The target is the HicB protein from Alphaproteobacteria, possibly just one domain of it: MRLYKGYSGSLEFNDEDMVFHGRVLGIRDIVTFEAESADELVKAFHDSVDDYLAFCKERGTEPQKPYSGKLALRTTPEIHALLSKAAANDGKSVNQWISDTLAEVAQKRVDDGSTKVRTRAH

The starting design is a 68-residue minibinder: MRIEKSENYILYILSPDEDMDELAELIKSKYDVEQHESEVGGYKPYKLYDKKNNIVFEIKGRLRKKNQ

A model of the two together, with the target as the first chain:
């Protein structure tokens, strides 16, 4: 499923009761949702995330995140120089530039299953 | 009854013949919990929070739209 507020969900369809059963992934707290149709499924997922966040606020705990947001990048000196130059051209730190660029690219790849591959000429 | 557990979270998934109110009262009798309001897709599970121990007890039924 598409990310909602930084969370993803898994799905299972049960053809005995005709219900989709979903779960929010990557956290230790247990967050589940159910829907009887695809139209209701996205709302149920969003409701489950919103309910979880509200519940954390009410109990005074930090919502668990499936990812820390910290990455270690190992690359070549040549790529590092290119990244540094690109970031400077945009008036950003290297980390800021990488984060902004990867967010856009990653979101597009998650959203656009129909776009095959962007190929650059040599 | 099916039970799923994590470190600080216990989820009870009840069969249609099991009473959610009865289980909620049992948990309240054994633990010092506060009840939090919850609604997901029009359904209202029990969410019972033991603040001292940081444990959540959630009770859900297998909810289907009303049969008539």

The binder's strands lie across two neighbouring target surfaces. One is a loop and strand carrying Arg28, Asp29, Ile30, Thr32 and Glu34. The other is a helix presenting Asp47, Asp51, Phe55, Glu58 and Arg59. All mutations are in the binder. Every structure and outcome here comes from a prediction model, so real binding may differ.

## Positions 9, 49, 60 and 62

If I may ask, do Y9R, Y49S, K60M and R62K loosen the binder's hold? Yes, the predicted hold is far weaker.

No reliable pose emerges. The mutant gives up two tyrosines that cover target Ile30 and Phe55, and a lysine that pairs with target Glu34. Any of these losses could matter.

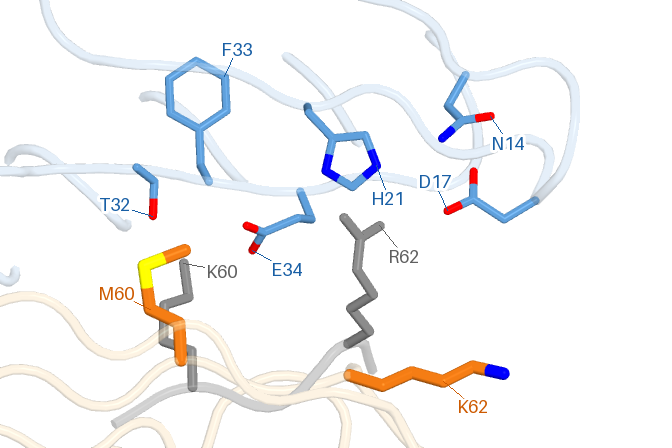
K60M and R62K on the earlier pose near target Asp17, Thr32 and Glu34, with old side chains gray, new ones orange and target residues blue. Each close-up shows one of several predicted models, with close polar atoms joined by dashes; some don't hold up in repeat predictions, and the text doesn't count them.

## Position 15

Is S15D an upgrade? Yes, a predicted upgrade, and now the best design so far.

Neither side chain in this loop steadily touches the target, so any effect is probably indirect. Elsewhere, binder His36 gains contacts with target Asp51 and Ala54, and binder Val56 with target Arg59.

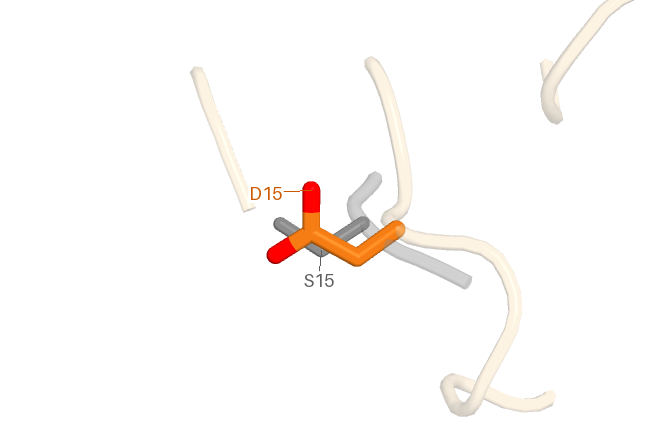
S15D, with no target residue close enough to draw.

## Positions 4, 6, 40 and 56

Up, down or flat: where do E4V, S6W, V40R and V56D take predicted binding? Far down.

The pose becomes uncertain. Valine cannot keep binder Glu4's salt bridge to target Arg23, tryptophan may crowd the target's loop, and both helix-facing valines become charged.

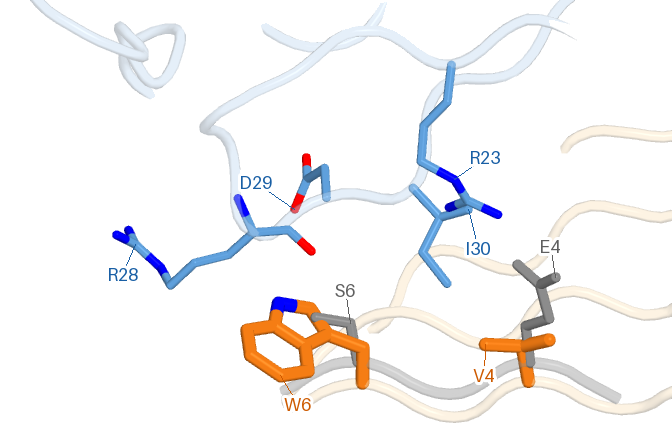
S6W and E4V on the earlier pose, near target Arg23, Arg28 and Ile30.

## Positions 13, 45 and 47

Do I13L, P45R and K47R weaken the hold? No, the modelled hold becomes firmer, and all three carry forward.

Binder Arg45 hydrogen-bonds to the backbone of target Thr32, where proline made no steady contact. Binder Arg47 keeps lysine's contacts with target Asp51 and Phe55, while Leu13 makes no steady contact. The pose also shifts, so credit cannot be assigned.

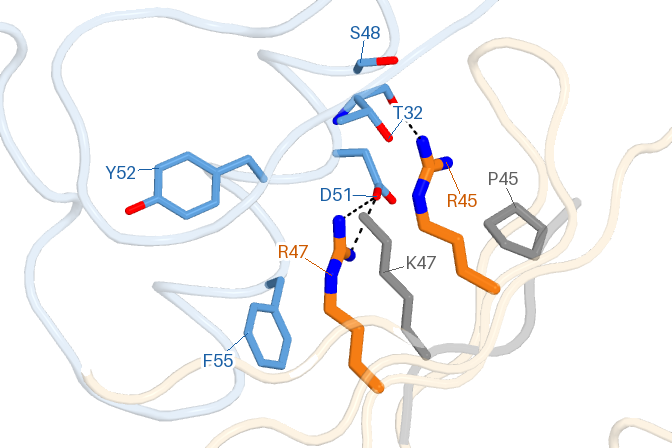
K47R and P45R near target Thr32, Asp51 and Phe55.

## Positions 5, 36, 43 and 60

Are K5E, H36R, Y43F and K60Y an upgrade? No, a large predicted downgrade.

Binder Arg36 pairs with target Glu58 but loses histidine's packing against target Phe55. Binder positions 43 and 60 lose hydrogen bonds to target Glu34 and Thr32, respectively. One new salt bridge apparently cannot compensate.

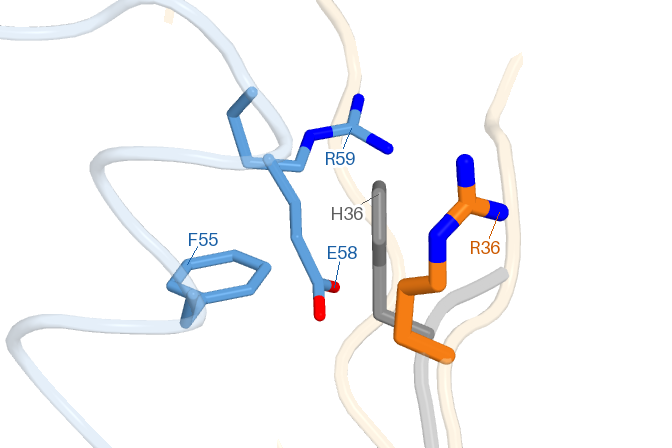
H36R near target Phe55, Glu58 and Arg59.

## Positions 7, 9, 36 and 45

Up, down or flat for E7D, Y9F, H36F and R45K? Roughly flat in the prediction, so none is kept.

Binder Asp7 still pairs with target Arg28, and the new phenylalanines preserve the old packing. Binder Lys45 trades a backbone hydrogen bond for a salt bridge to target Asp51. Similar chemistry seems to do similar work.

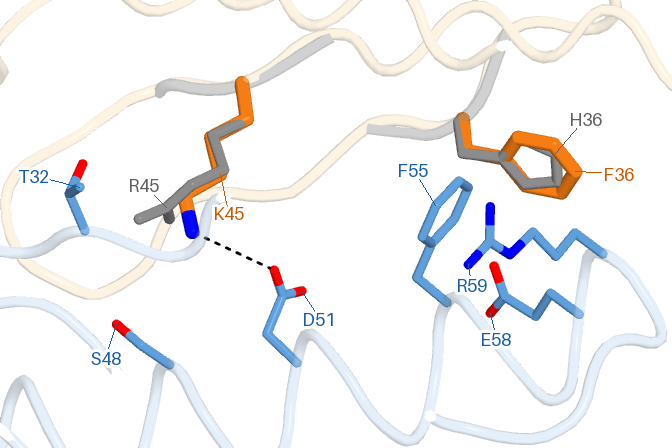
H36F and R45K near target Thr32, Asp51 and Phe55.

## Positions 5, 6, 9 and 40

Might K5R, S6T, Y9E and V40T reduce the hold? Yes, the computed hold drops sharply.

Binder Glu9 puts a negative charge beside target Asp29, where repulsion is likely. Binder Thr6 also loses serine's hydrogen bond to the backbone of target Arg28.

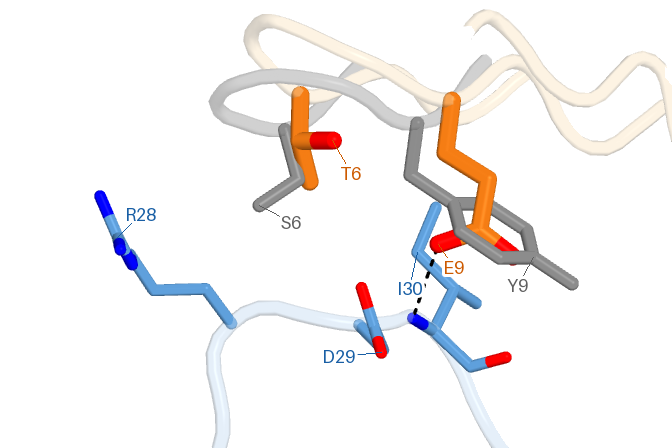
Y9E and S6T near target Arg28, Asp29 and Ile30.

## Positions 40, 43, 49 and 56

Do V40E, Y43H, Y49F and V56M make an upgrade? No, a steep predicted downgrade.

No dependable pose appears. Binder Val40 rests against target Asp47 and Asp51, an unwelcoming place for glutamate. Replacing binder Tyr43 may also disturb its contacts along the target's strand.

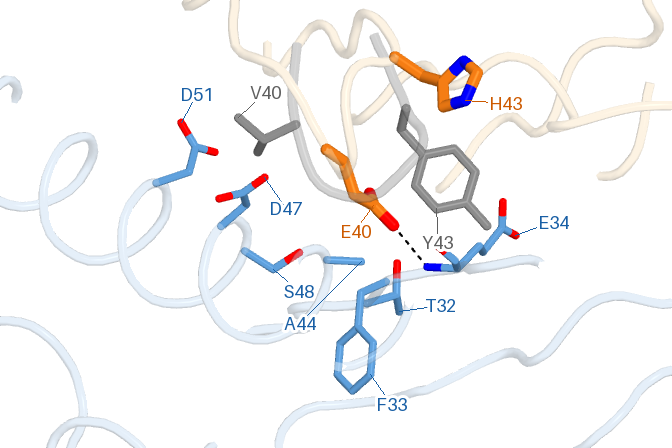
V40E and Y43H near target Glu34, Asp47 and Asp51.

## Positions 5, 11, 64 and 66

Which way does predicted binding go with K5S, L11Y, R64L and K66Q: up, down or flat? Well down.

Binder Tyr11 adds hydrogen bonds to target Thr32 and Glu34, but the pose shifts, and positions 64 and 66 both lose salt bridges to target Glu36. Those losses may outweigh the gain.

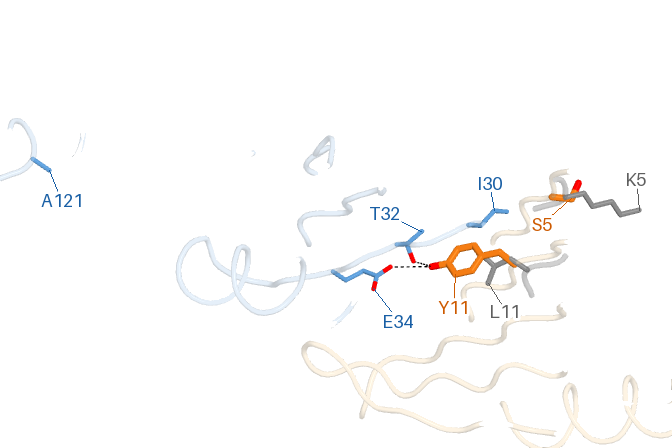
L11Y and K5S near target Ile30, Thr32 and Glu34.

## Positions 3, 4, 45 and 56

Would I3L, E4D, R45K and V56A loosen the hold? Yes, greatly, by prediction.

The binder has no convincing placement. Its shorter Asp4 may struggle to reach target Arg23, and Ala56 offers target Phe55 less surface than valine does. Even modest shortening may add up.

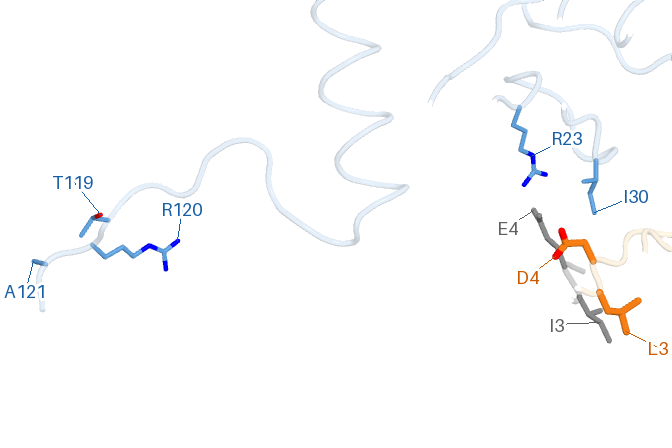
E4D and I3L near target Arg23 and Ile30.

## Positions 7, 8 and 36

Are E7P, N8F and H36Y an upgrade? No, more of a predicted sidegrade, and they are set aside.

Binder Pro7 loses the salt bridge to target Arg28, and Phe8 finds no steady partner. Binder Tyr36 drops histidine's hydrogen bond but extends its packing to target Arg59. Gains and losses may cancel.

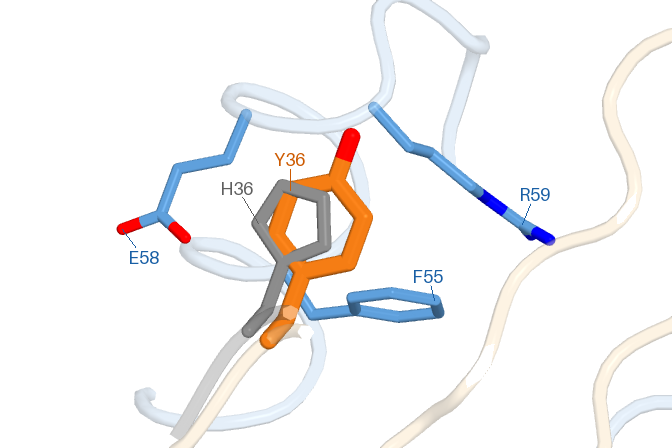
H36Y near target Phe55, Glu58 and Arg59.

## Positions 2, 49 and 58

Up, down or flat for R2T, Y49D and E58H? Predicted binding goes far down.

Binder Asp49 forms a salt bridge with target Arg59, replacing tyrosine's packing. The other two positions have little or no target contact, so the missing ring is a plausible cause.

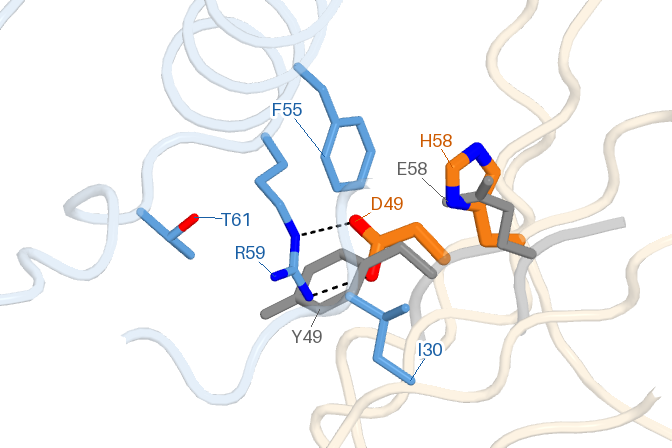
Y49D and E58H near target Ile30, Phe55 and Arg59.

## Positions 36, 40, 41 and 49

May I ask whether H36Y, V40T, G41S and Y49W reduce the hold? No, the predicted hold tightens, making this the best design so far.

Binder Tyr36 covers target Phe55, Glu58 and Arg59, while the larger Trp49 spans target Arg59 and Thr61. Binder Thr40 keeps valine's contacts, and Ser41 meets target Ala44, giving up glycine's backbone bond to target Glu34. Broader aromatic coverage may help, but the pose shifts and no mutation is tested alone.

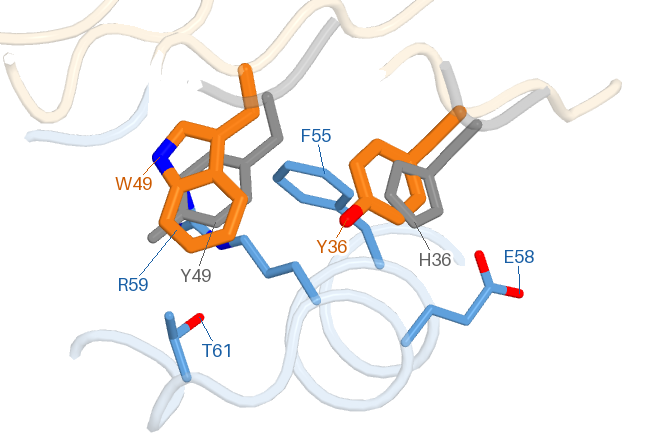
H36Y and Y49W near target Phe55, Glu58, Arg59 and Thr61.

## Positions 4, 9 and 36

Is the mutant with E4I, Y9K and Y36R an upgrade? No, a major predicted downgrade.

Binder Ile4 loses the salt bridge to target Arg23, and Lys9 stops packing against target Asp29. Binder Arg36 again swaps a ring's packing for a salt bridge to target Glu58.

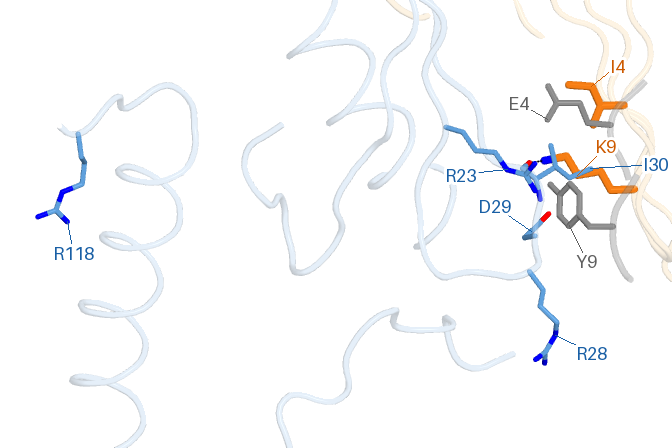
Y9K and E4I near target Arg23, Asp29 and Ile30.

## Position 9, lysine

And Y9K alone: up, down or flat? Down, in the prediction.

Lysine gains a salt bridge to target Asp29 and a hydrogen bond to the backbone of target Ile30. Tyrosine's broad face apparently serves better, perhaps because exposed polar contacts must compete with water.

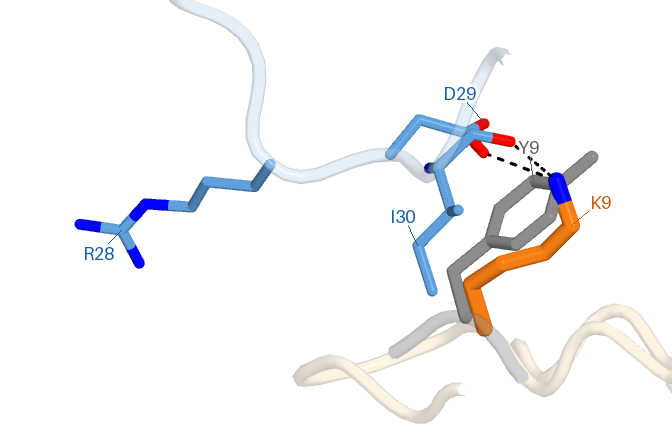
Y9K near target Arg28, Asp29 and Ile30.

## Positions 41, 47, 49 and 58

Do S41V, R47S, W49Y and E58L weaken the hold? Yes, the modelled hold is much reduced.

Binder Ser47 loses arginine's salt bridge to target Asp51, a likely cost on this acidic helix. Binder Tyr49 no longer reaches target Thr61, and Val41 contacts target Glu40 instead of Ala44.

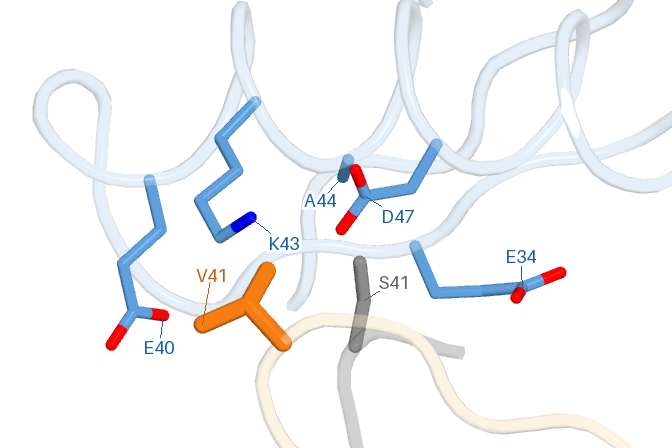
S41V near target Glu40, Ala44 and Asp47.

## Position 9, leucine

Is Y9L an upgrade? No, a large predicted downgrade.

Leucine still touches target Ile30 but leaves target Asp29 uncovered. Since lysine also falls short, while phenylalanine is tolerated alongside other mutations, this position seems to need a flat ring more than mere hydrophobicity.

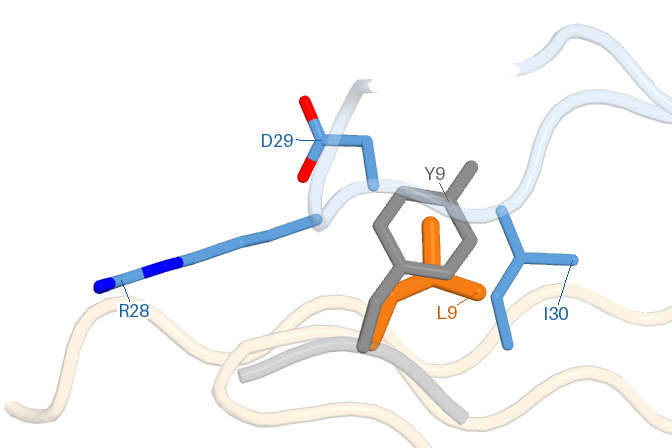
Y9L near target Arg28, Asp29 and Ile30.

## What the target wants

The best design overall carries S15D, I13L, P45R, K47R, H36Y, V40T, G41S and Y49W: MRIEKSENYILYLLDPDEDMDELAELIKSKYDVEQYESETSGYKRYRLWDKKNNIVFEIKGRLRKKNQ

It is predicted to bind far better than the start, with a confidently modelled interface.

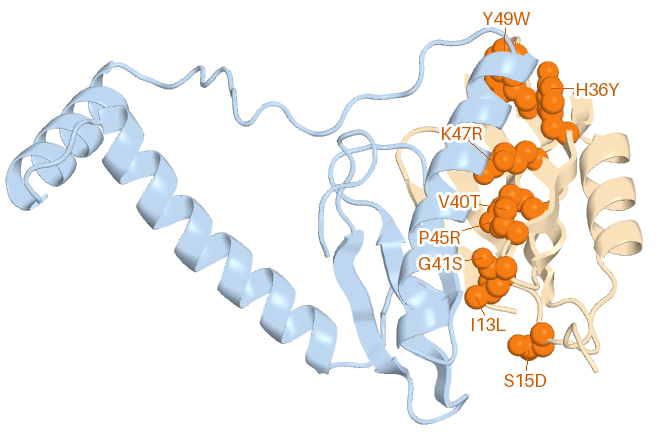
The final complex, with the target pale blue, the binder pale orange and the changed side chains as orange spheres.

The predictions favor aromatic rings at three binder positions: 9 over target Asp29 and Ile30, 36 over target Phe55, Glu58 and Arg59, and 49 against target Arg59 and Thr61. Position 9 has the firmest evidence, because it is tested alone.

Around these, they favor complementary charges. Binder Arg45 and Arg47 meet target Asp51, Lys60 meets target Glu34, Arg62 meets target Glu36, and Glu4 meets target Arg23. Small residues suit binder positions 6 and 40, while Leu11 and Val56 supply hydrophobic contact with target Ile30 and Phe55.

The predictions argue against placing acids beside the target's aspartates, shortening side chains that reach a partner, and trading a well-packed ring for a salt bridge.